# Changing a nanobody against a Lokiarchaeota glycine cleavage H protein

The target is the probable glycine cleavage system H protein from Candidatus Lokiarchaeota archaeon.

Target sequence: MLKVGEIEIPDDLKYSAKHQWAKVEGANIRIGITDFAKKQLKEIVFVEFISQVGDSIDASSDEPIATIESTKAVGEVFTPVSGEIVEINTSLEDDPDANLSDPYGNGWIFLIKPSSKDTDMGNLLDAAAYAEVVKKEL

Starting nanobody, numbered sequentially along the chain: QVQLQESGGGLVQPGGSLRLSCAASGDTSRLSTWGWYRQSPGKQRELVATINSNGRTLHVYSVKGRFTISRENAKNAWYLQMNSLKPEDTGVYYCHASESWKPKSWGQGTQVTVSS

The predicted pose of the binder on its target:
Amino acid sequence: MLKVGEIEIPDDLKYSAKHQWAKVEGANIRIGITDFAKKQLKEIVFVEFISQVGDSIDASSDEPIATIESTKAVGEVFTPVSGEIVEINTSLEDDPDANLSDPYGNGWIFLIKPSSKDTDMGNLLDAAAYAEVVKKEL
Amino acid sequence: QVQLQESGGGLVQPGGSLRLSCAASGDTSRLSTWGWYRQSPGKQRELVATINSNGRTLHVYSVKGRFTISRENAKNAWYLQMNSLKPEDTGVYYCHASESWKPKSWGQGTQVTVSS
């Protein structure tokens, strides 16, 4: 577990510079927002799923796959990997702030069947590199 | 820095309509999200509706079908059309805008009162 101040960054995940994490789970990849992203938003009011189960998503797209609304800010979530969405965390519709307060566990957002797993995961940051992104943004 | 100004509030009877406007000035080039919150007496400020740069809208359940958010990019303006107004819609309505993951800029608020 890396830390930057109070920000937790698990060693075993991959990260985008846009504050998404990615975890390999067998043939699939689970994604969510980082502890840093959650702390930037403070109290979460609402999560909107833009992309749905069965949709194809592209890691190079400028279109978000979800938005996270708080009174402080709005966070647009982009996919770190290309593929097909196979599951959405519907608990975020009911109690988004409580679930996203555990961003690497209960706060997961999408489960993705990747189309180019090794390439996309290889393009992501490890925890040490992501920690440097966080330090620059503090 | 972005400055926001609401207009269009007022007193209206139940079942009536109002159209709120928000105008932005200053450095608007990085904005990507726009919206409206409201605050009823004794309550916290709550989300009403949002729109993004792709034109995607979201309306909370309590206003869905009655309120419509829209945006006019050429004028740096967005609107809340409020139909079938109810006494429960009474409050101060605040517009906001922001760049993604960055703090919202807020207007000063416009009063909406729905009363017979």

All structures and binding outcomes here are computed predictions, not laboratory measurements.

## Mutant 1

Q: Is changing the binder's serine 32 to threonine a good idea or a bad idea for binding?

A: Neither, really. Predicted binding holds steady. Ser32, in the CDR1 loop, only grazes the target's Glu76. Threonine keeps the hydroxyl and adds a methyl group, but the contact stays faint. The starting design remains the template, the best design so far and the one on which the next change is made.

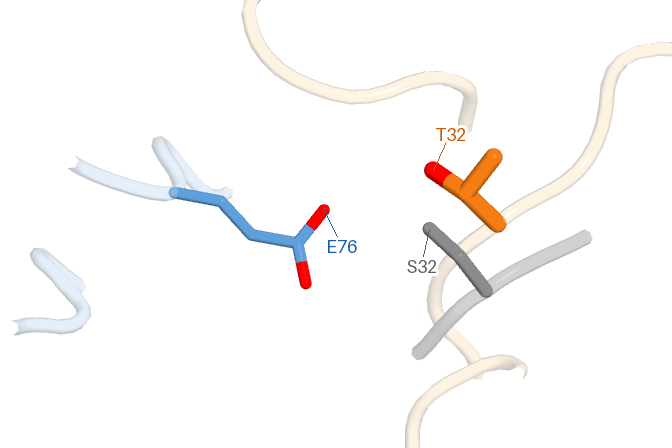
Serine 32 to threonine beside target Glu76, with the old side chain in gray, the new one in orange and target residues in blue. In every panel, a dashed line is a polar contact in that particular model; the description keeps to bonds found in a majority of the models.

## Mutant 2

Q: Does changing serine 32 to methionine and serine 100 to arginine reduce the binder's affinity?

A: Yes, predicted affinity falls sharply. In the template, Ser32 has little contact, while Ser100 in CDR3 rests against the target's Glu76 and hydrogen-bonds to its backbone. The mutant cannot be placed reliably on the target. A long arginine may not fit where serine sits, but this pair cannot separate the two changes. Neither is kept.

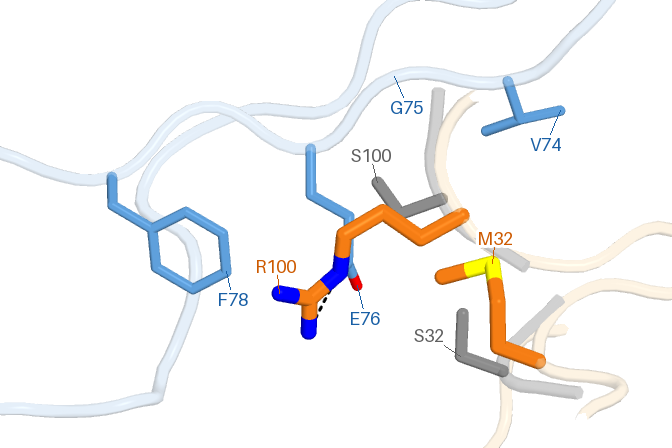
Serine 100 to arginine and serine 32 to methionine, with target Val74, Gly75, Glu76 and Phe78.

## Mutant 3

Q: With tryptophan 101 changed to threonine, would the binder hold the target more firmly?

A: No, far less firmly, according to the prediction. Trp101 in CDR3 lies against the target's Ile33, Ala37, Leu41, Gly75 and Glu76, and hydrogen-bonds to the backbones of Val74 and Glu76. Threonine is probably too small and polar to cover this largely hydrophobic patch, and no convincing complex emerges. Trp101 stays.

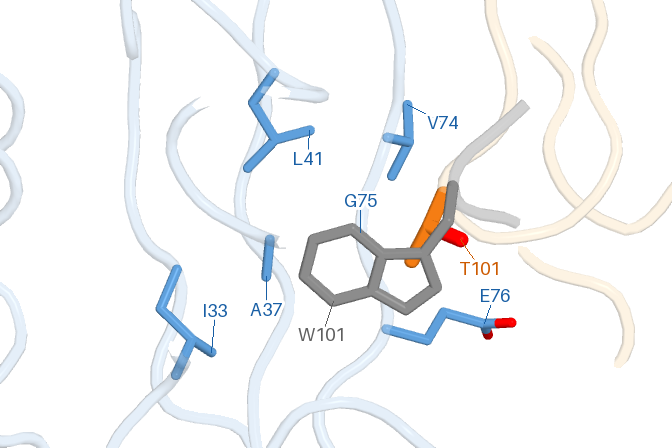
Tryptophan 101 to threonine, overlaid on the template's pose, with target Ile33, Ala37, Leu41 and Val74 to Glu76.

## Mutant 4

Q: What does changing the binder's leucine 58 to alanine do to complex formation?

A: Complex formation is predicted to be disfavoured. Leu58 in CDR2 sits against the target's Phe46 and Glu48, whereas alanine only just reaches Glu48. The binder's framework residue Leu47 picks up contact with Phe46, apparently too little to make up for the shorter side chain. The template keeps Leu58.

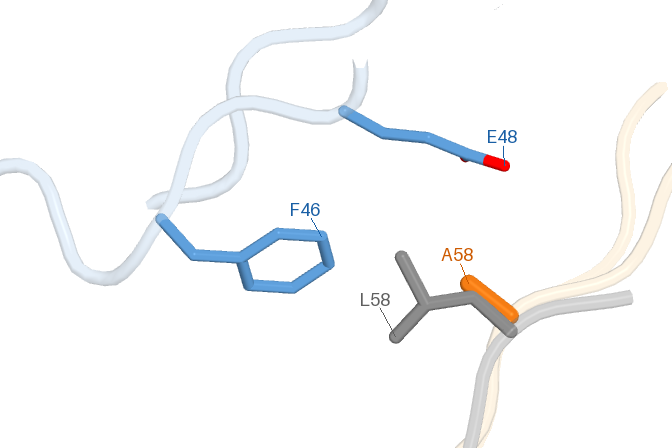
Leucine 58 to alanine, with target Phe46 and Glu48.

## Mutant 5

Q: If a binder changing threonine 50 to lysine and lysine 104 to isoleucine were built, would it beat the template?

A: Probably not; it is predicted to fall far short. The template's Lys104, in CDR3, forms a salt bridge with the target's Glu69, hydrogen-bonds to the backbones of Ser70 and Lys72, and lies along Thr71 to Ala73. The binder's Thr50, in CDR2, only brushes Glu69.

The mutant has no trustworthy bound pose. Isoleucine lacks lysine's charge and side-chain hydrogen bonding, which is a plausible cause, although the new lysine at 50 could also contribute. Both changes are dropped.

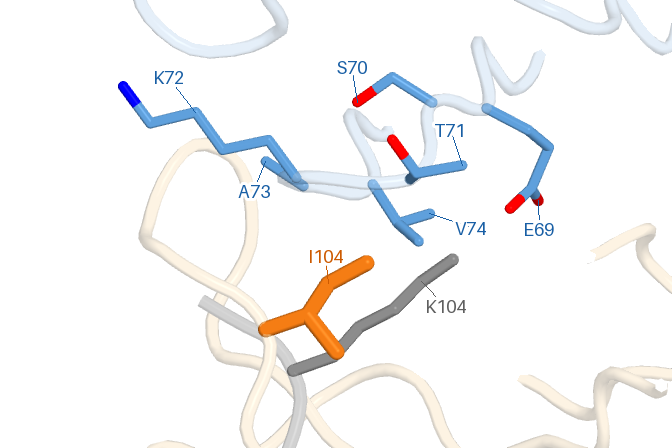
Lysine 104 to isoleucine, with target Glu69 to Val74.

## Mutant 6

Q: Arginine 56 to asparagine plus glutamate 99 to proline: good idea or bad idea for the binder?

A: Good idea; predicted affinity rises. Arg56 in CDR2 makes a salt bridge with the target's Glu48 and leans on Ile50, and asparagine keeps only the Ile50 contact. In CDR3, Glu99 has no stable partner on the target, while proline lightly touches the target's Val74.

These contacts do not explain the gain. Proline may stiffen the loop, or losing a negative charge may help against an acidic surface, but neither change is tested alone. Both enter the template.

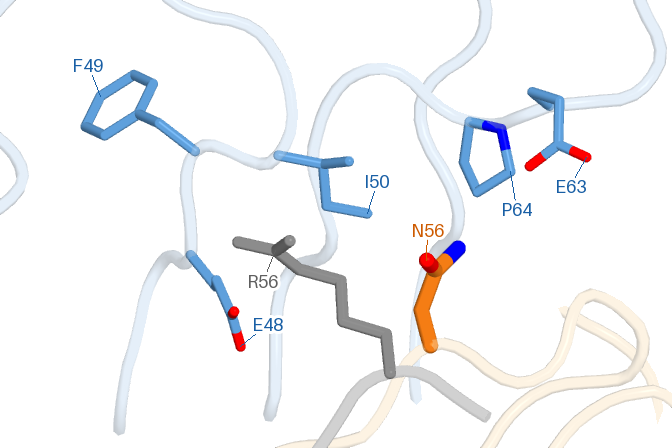
Arginine 56 to asparagine, with target Glu48, Phe49, Ile50, Glu63 and Pro64.

## Mutant 7

Q: On the new template, does serine 32 to threonine reduce affinity?

A: No, modelled affinity seems steady. The binder's Ser32 now hydrogen-bonds to the target's Glu76, and threonine does the same. Either hydroxyl appears to serve, with no benefit from the extra methyl group, so Ser32 stays.

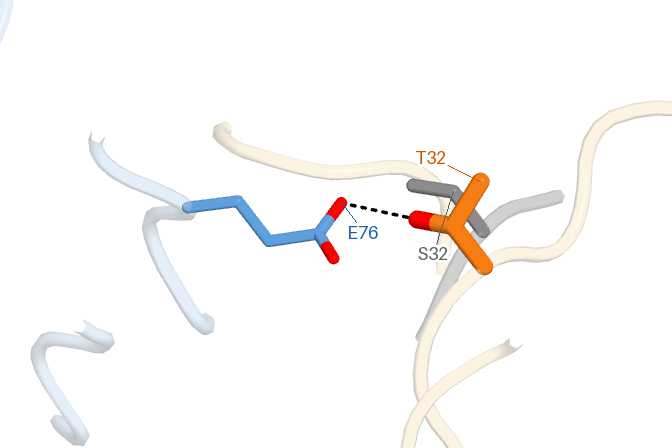
Serine 32 to threonine, with target Glu76.

## Mutant 8

Q: Would changing leucine 58 to threonine give the binder a firmer hold?

A: No, the predicted hold is about as firm as before. Threonine maintains contact with the target's Phe46 and trades packing against Glu48 for a hydrogen bond to it. The binder's Leu47 also gains contact with Phe46. Unlike alanine, threonine still engages both target residues, which may be why it is tolerated. The template is unchanged.

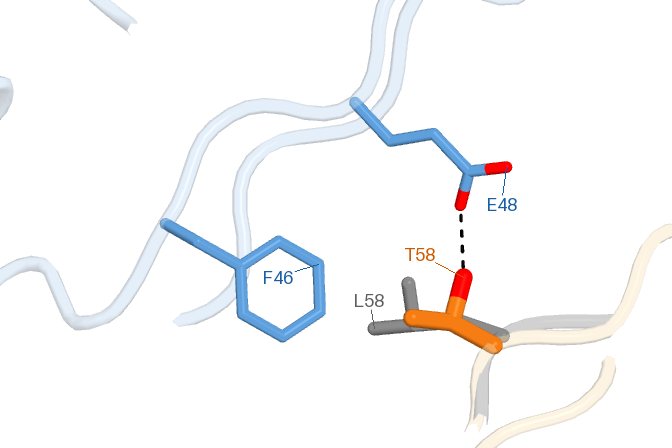
Leucine 58 to threonine, with target Phe46 and Glu48.

## Mutant 9

Q: How does changing the binder's lysine 104 to tyrosine affect complex formation?

A: Complex formation is predicted to be strongly disfavoured. No dependable pose is found, so there are no new contacts to read. Tyrosine cannot replace lysine's salt bridge to the target's Glu69, and its rigid ring may fit poorly along the neighbouring target loop. This time the loss traces to position 104 alone. Lys104 stays.

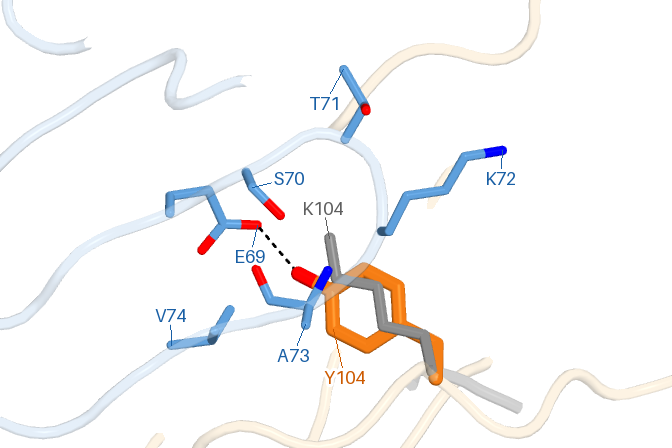
Lysine 104 to tyrosine, with target Glu69 to Val74.

## Mutant 10

Q: Would a binder combining serine 100 to glycine and lysine 104 to asparagine outdo the template?

A: Probably not; computed binding is far weaker. The mutant finds no reliable position on the target. Asparagine is neutral and shorter than lysine, so it cannot form the salt bridge with target Glu69. Glycine removes the side chain beside target Glu76 and may loosen CDR3. Either change or both could be responsible, and neither is carried forward.

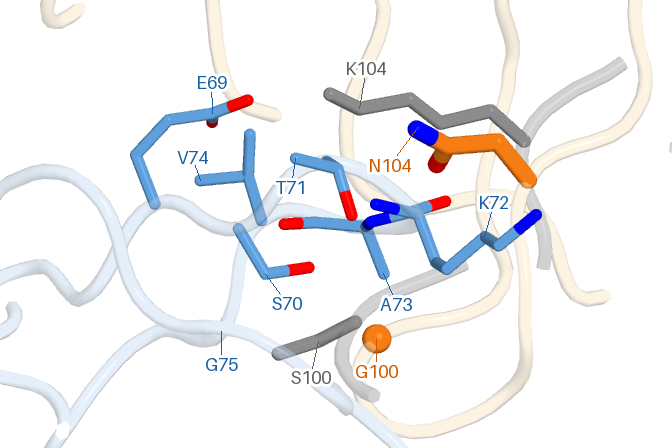
Lysine 104 to asparagine and serine 100 to glycine, with target Glu69 to Gly75.

## Mutant 11

Q: How about the binder's threonine 50 to asparagine: good idea or bad?

A: Neither, really. Predicted binding stays level. Asparagine turns a glancing contact with the target's Glu69 into a hydrogen bond. That glutamate already pairs with the binder's Lys104, and a new polar contact may only repay the cost of displacing water. Thr50 remains.

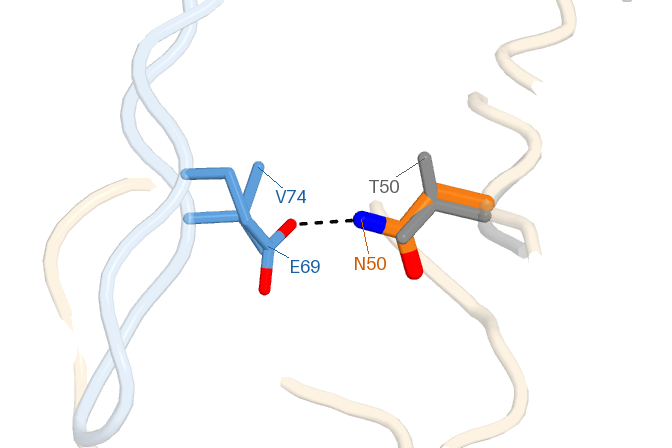
Threonine 50 to asparagine, with target Glu69 and Val74.

## Mutant 12

Q: Does asparagine 56 to histidine reduce the binder's affinity?

A: No, predicted affinity increases. Asn56 rests only on the target's Ile50. Histidine keeps that contact, and also lies against Glu48 and hydrogen-bonds to it. Its compact ring seems to suit a spot where a hydrophobic side chain neighbours an acidic one. The original arginine also reached both, so shape may matter as much as reach. His56 joins the template.

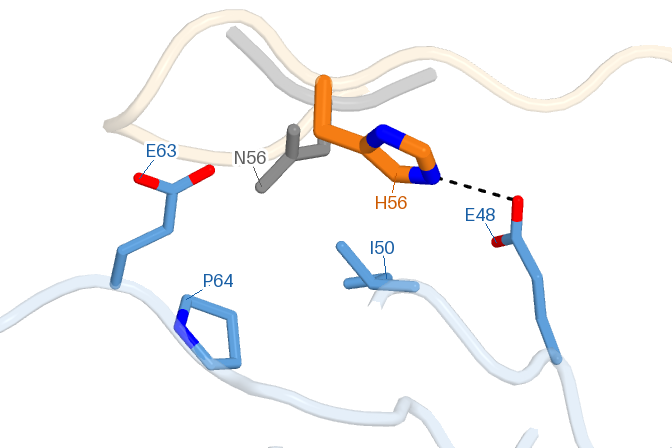
Asparagine 56 to histidine, with target Glu48, Ile50, Glu63 and Pro64.

## Mutant 13

Q: With histidine 96 changed to methionine, would the binder grip the target more firmly?

A: Yes, the predicted grip is firmer. At the base of CDR3, both side chains merely skim the target's Val74. Elsewhere, the binder's Thr33 loses its packing against target Glu76, and the binder's Leu47 loses its packing against target Glu69. The contacts therefore do not account for the improvement, though methionine might support the loop's shape better. The template takes on Met96.

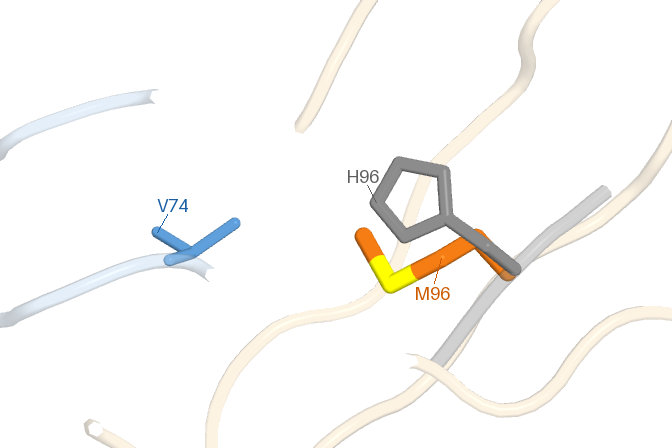
Histidine 96 to methionine, with target Val74.

## Mutant 14

Q: What happens to complex formation on changing the binder's asparagine 52 to tyrosine?

A: It is predicted to be disfavoured. Asn52 in CDR2 only grazes the target's Pro64 and Glu76. Tyrosine hydrogen-bonds to target Thr67 and presses against Thr67 and Glu76, and the binder's Thr33 regains its Glu76 contact. However, the binder's Asn54 loses its hydrogen bond to target Asp62. The bulky ring may shift CDR2 at a cost that outweighs the new contacts. Asn52 is kept.

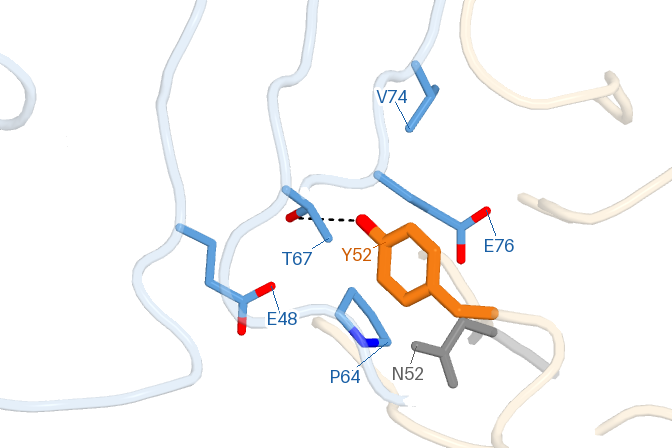
Asparagine 52 to tyrosine, with target Glu48, Pro64, Thr67, Val74 and Glu76.

## Mutant 15

Q: Assuming the tryptophan 101 to leucine mutant were built, would it beat the template?

A: Probably not; it is expected to fall short. Leucine retains contact with the target's Ala37 and Leu41, keeps the backbone hydrogen bond with Val74, and reaches His19. It gives up tryptophan's contacts with target Ile33, Gln40 and Gly75 to Val77, including the hydrogen bond to Glu76's backbone. Leucine preserves a bound pose where threonine did not, which suggests that both hydrophobicity and size matter here. Trp101 stays.

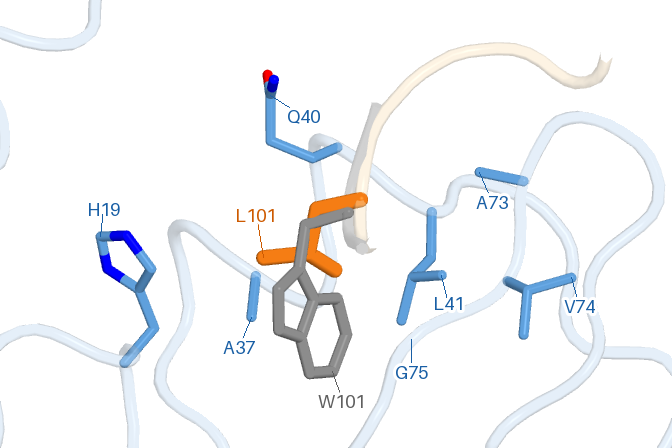
Tryptophan 101 to leucine, with target His19, Ala37, Gln40, Leu41 and Ala73 to Gly75.

## Mutant 16

Q: Is serine 100 to arginine, on its own, a good idea or a bad idea for the binder?

A: Bad idea; predicted binding drops steeply. Serine sits close against the target's Glu76 and bonds to its backbone, while arginine yields no credible complex. The nearby negative charge might seem inviting, but there is probably too little room. This change could be enough to explain mutant 2, although the template differs. Ser100 stays.

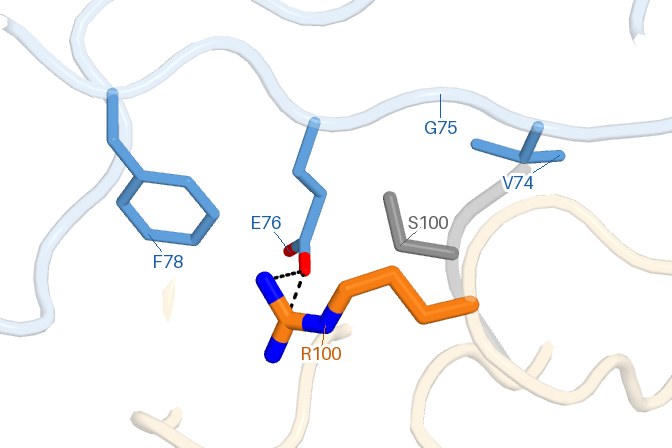
Serine 100 to arginine, with target Val74, Gly75, Glu76 and Phe78.

## Mutant 17

Q: Does asparagine 54 to methionine lower the binder's affinity?

A: No, computed affinity seems steady. Asn54 in CDR2 hydrogen-bonds to the target's Asp62 and rests against Glu63. Methionine loses the bond but lies against both loop residues, apparently an even trade. The change is not kept.

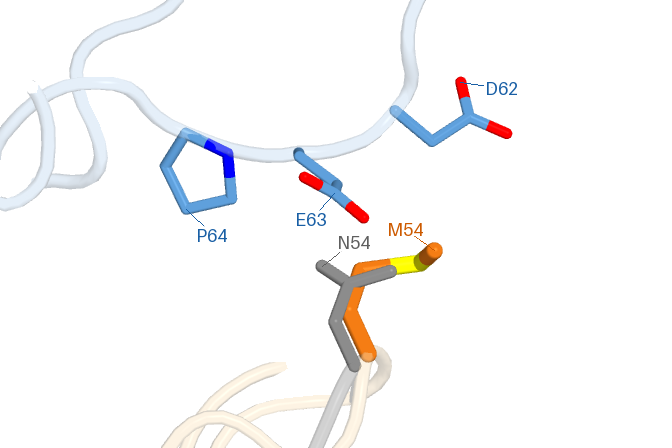
Asparagine 54 to methionine, with target Asp62, Glu63 and Pro64.

## The final design

The best design is mutant 13, which is predicted to bind far better than the start, through a confidently modelled interface. It carries arginine 56 to histidine, histidine 96 to methionine and glutamate 99 to proline.

Final sequence: QVQLQESGGGLVQPGGSLRLSCAASGDTSRLSTWGWYRQSPGKQRELVATINSNGHTLHVYSVKGRFTISRENAKNAWYLQMNSLKPEDTGVYYCMASPSWKPKSWGQGTQVTVSS

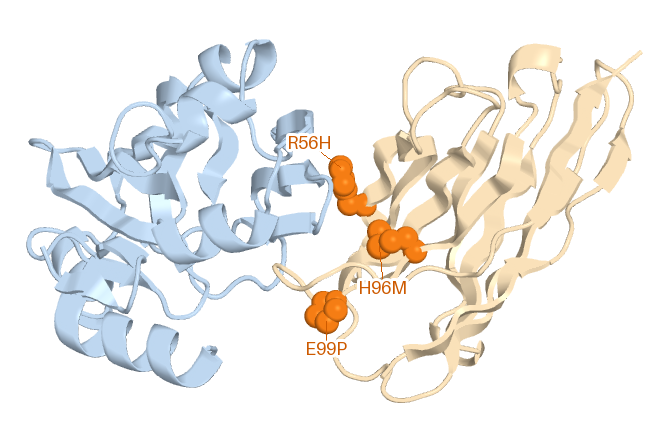
The whole final complex, with the target in pale blue, the binder in pale orange and the side chains that differ from the start as orange spheres.

## What this target wants from a binder

Above all, the predictions favour keeping three CDR3 residues. Ser100 offers a small side chain beside the backbone of target Glu76. Trp101 spreads a large aromatic ring over the patch around target Ile33, Ala37 and Leu41. Lys104 brings a long, positively charged side chain to target Glu69, which also accepts a hydrogen bond from the binder's framework Tyr37.

In CDR2, the predictions favour histidine at 56, against the target's Glu48 and Ile50. Position 58 appears to need enough side chain to engage target Phe46 and Glu48, as leucine and threonine both do. The binder's Met96 is favoured despite scant contact, and so is Pro99, though only as part of a paired change. There is some freedom elsewhere on the binder: serine or threonine at 32, threonine or asparagine at 50, and asparagine or methionine at 54.

The predictions argue against arginine at binder position 100, smaller residues at 101, replacing the lysine at 104, alanine at 58 and tyrosine at 52. An added hydrogen bond is not enough by itself to raise predicted affinity, so each new contact is best weighed against what it disturbs.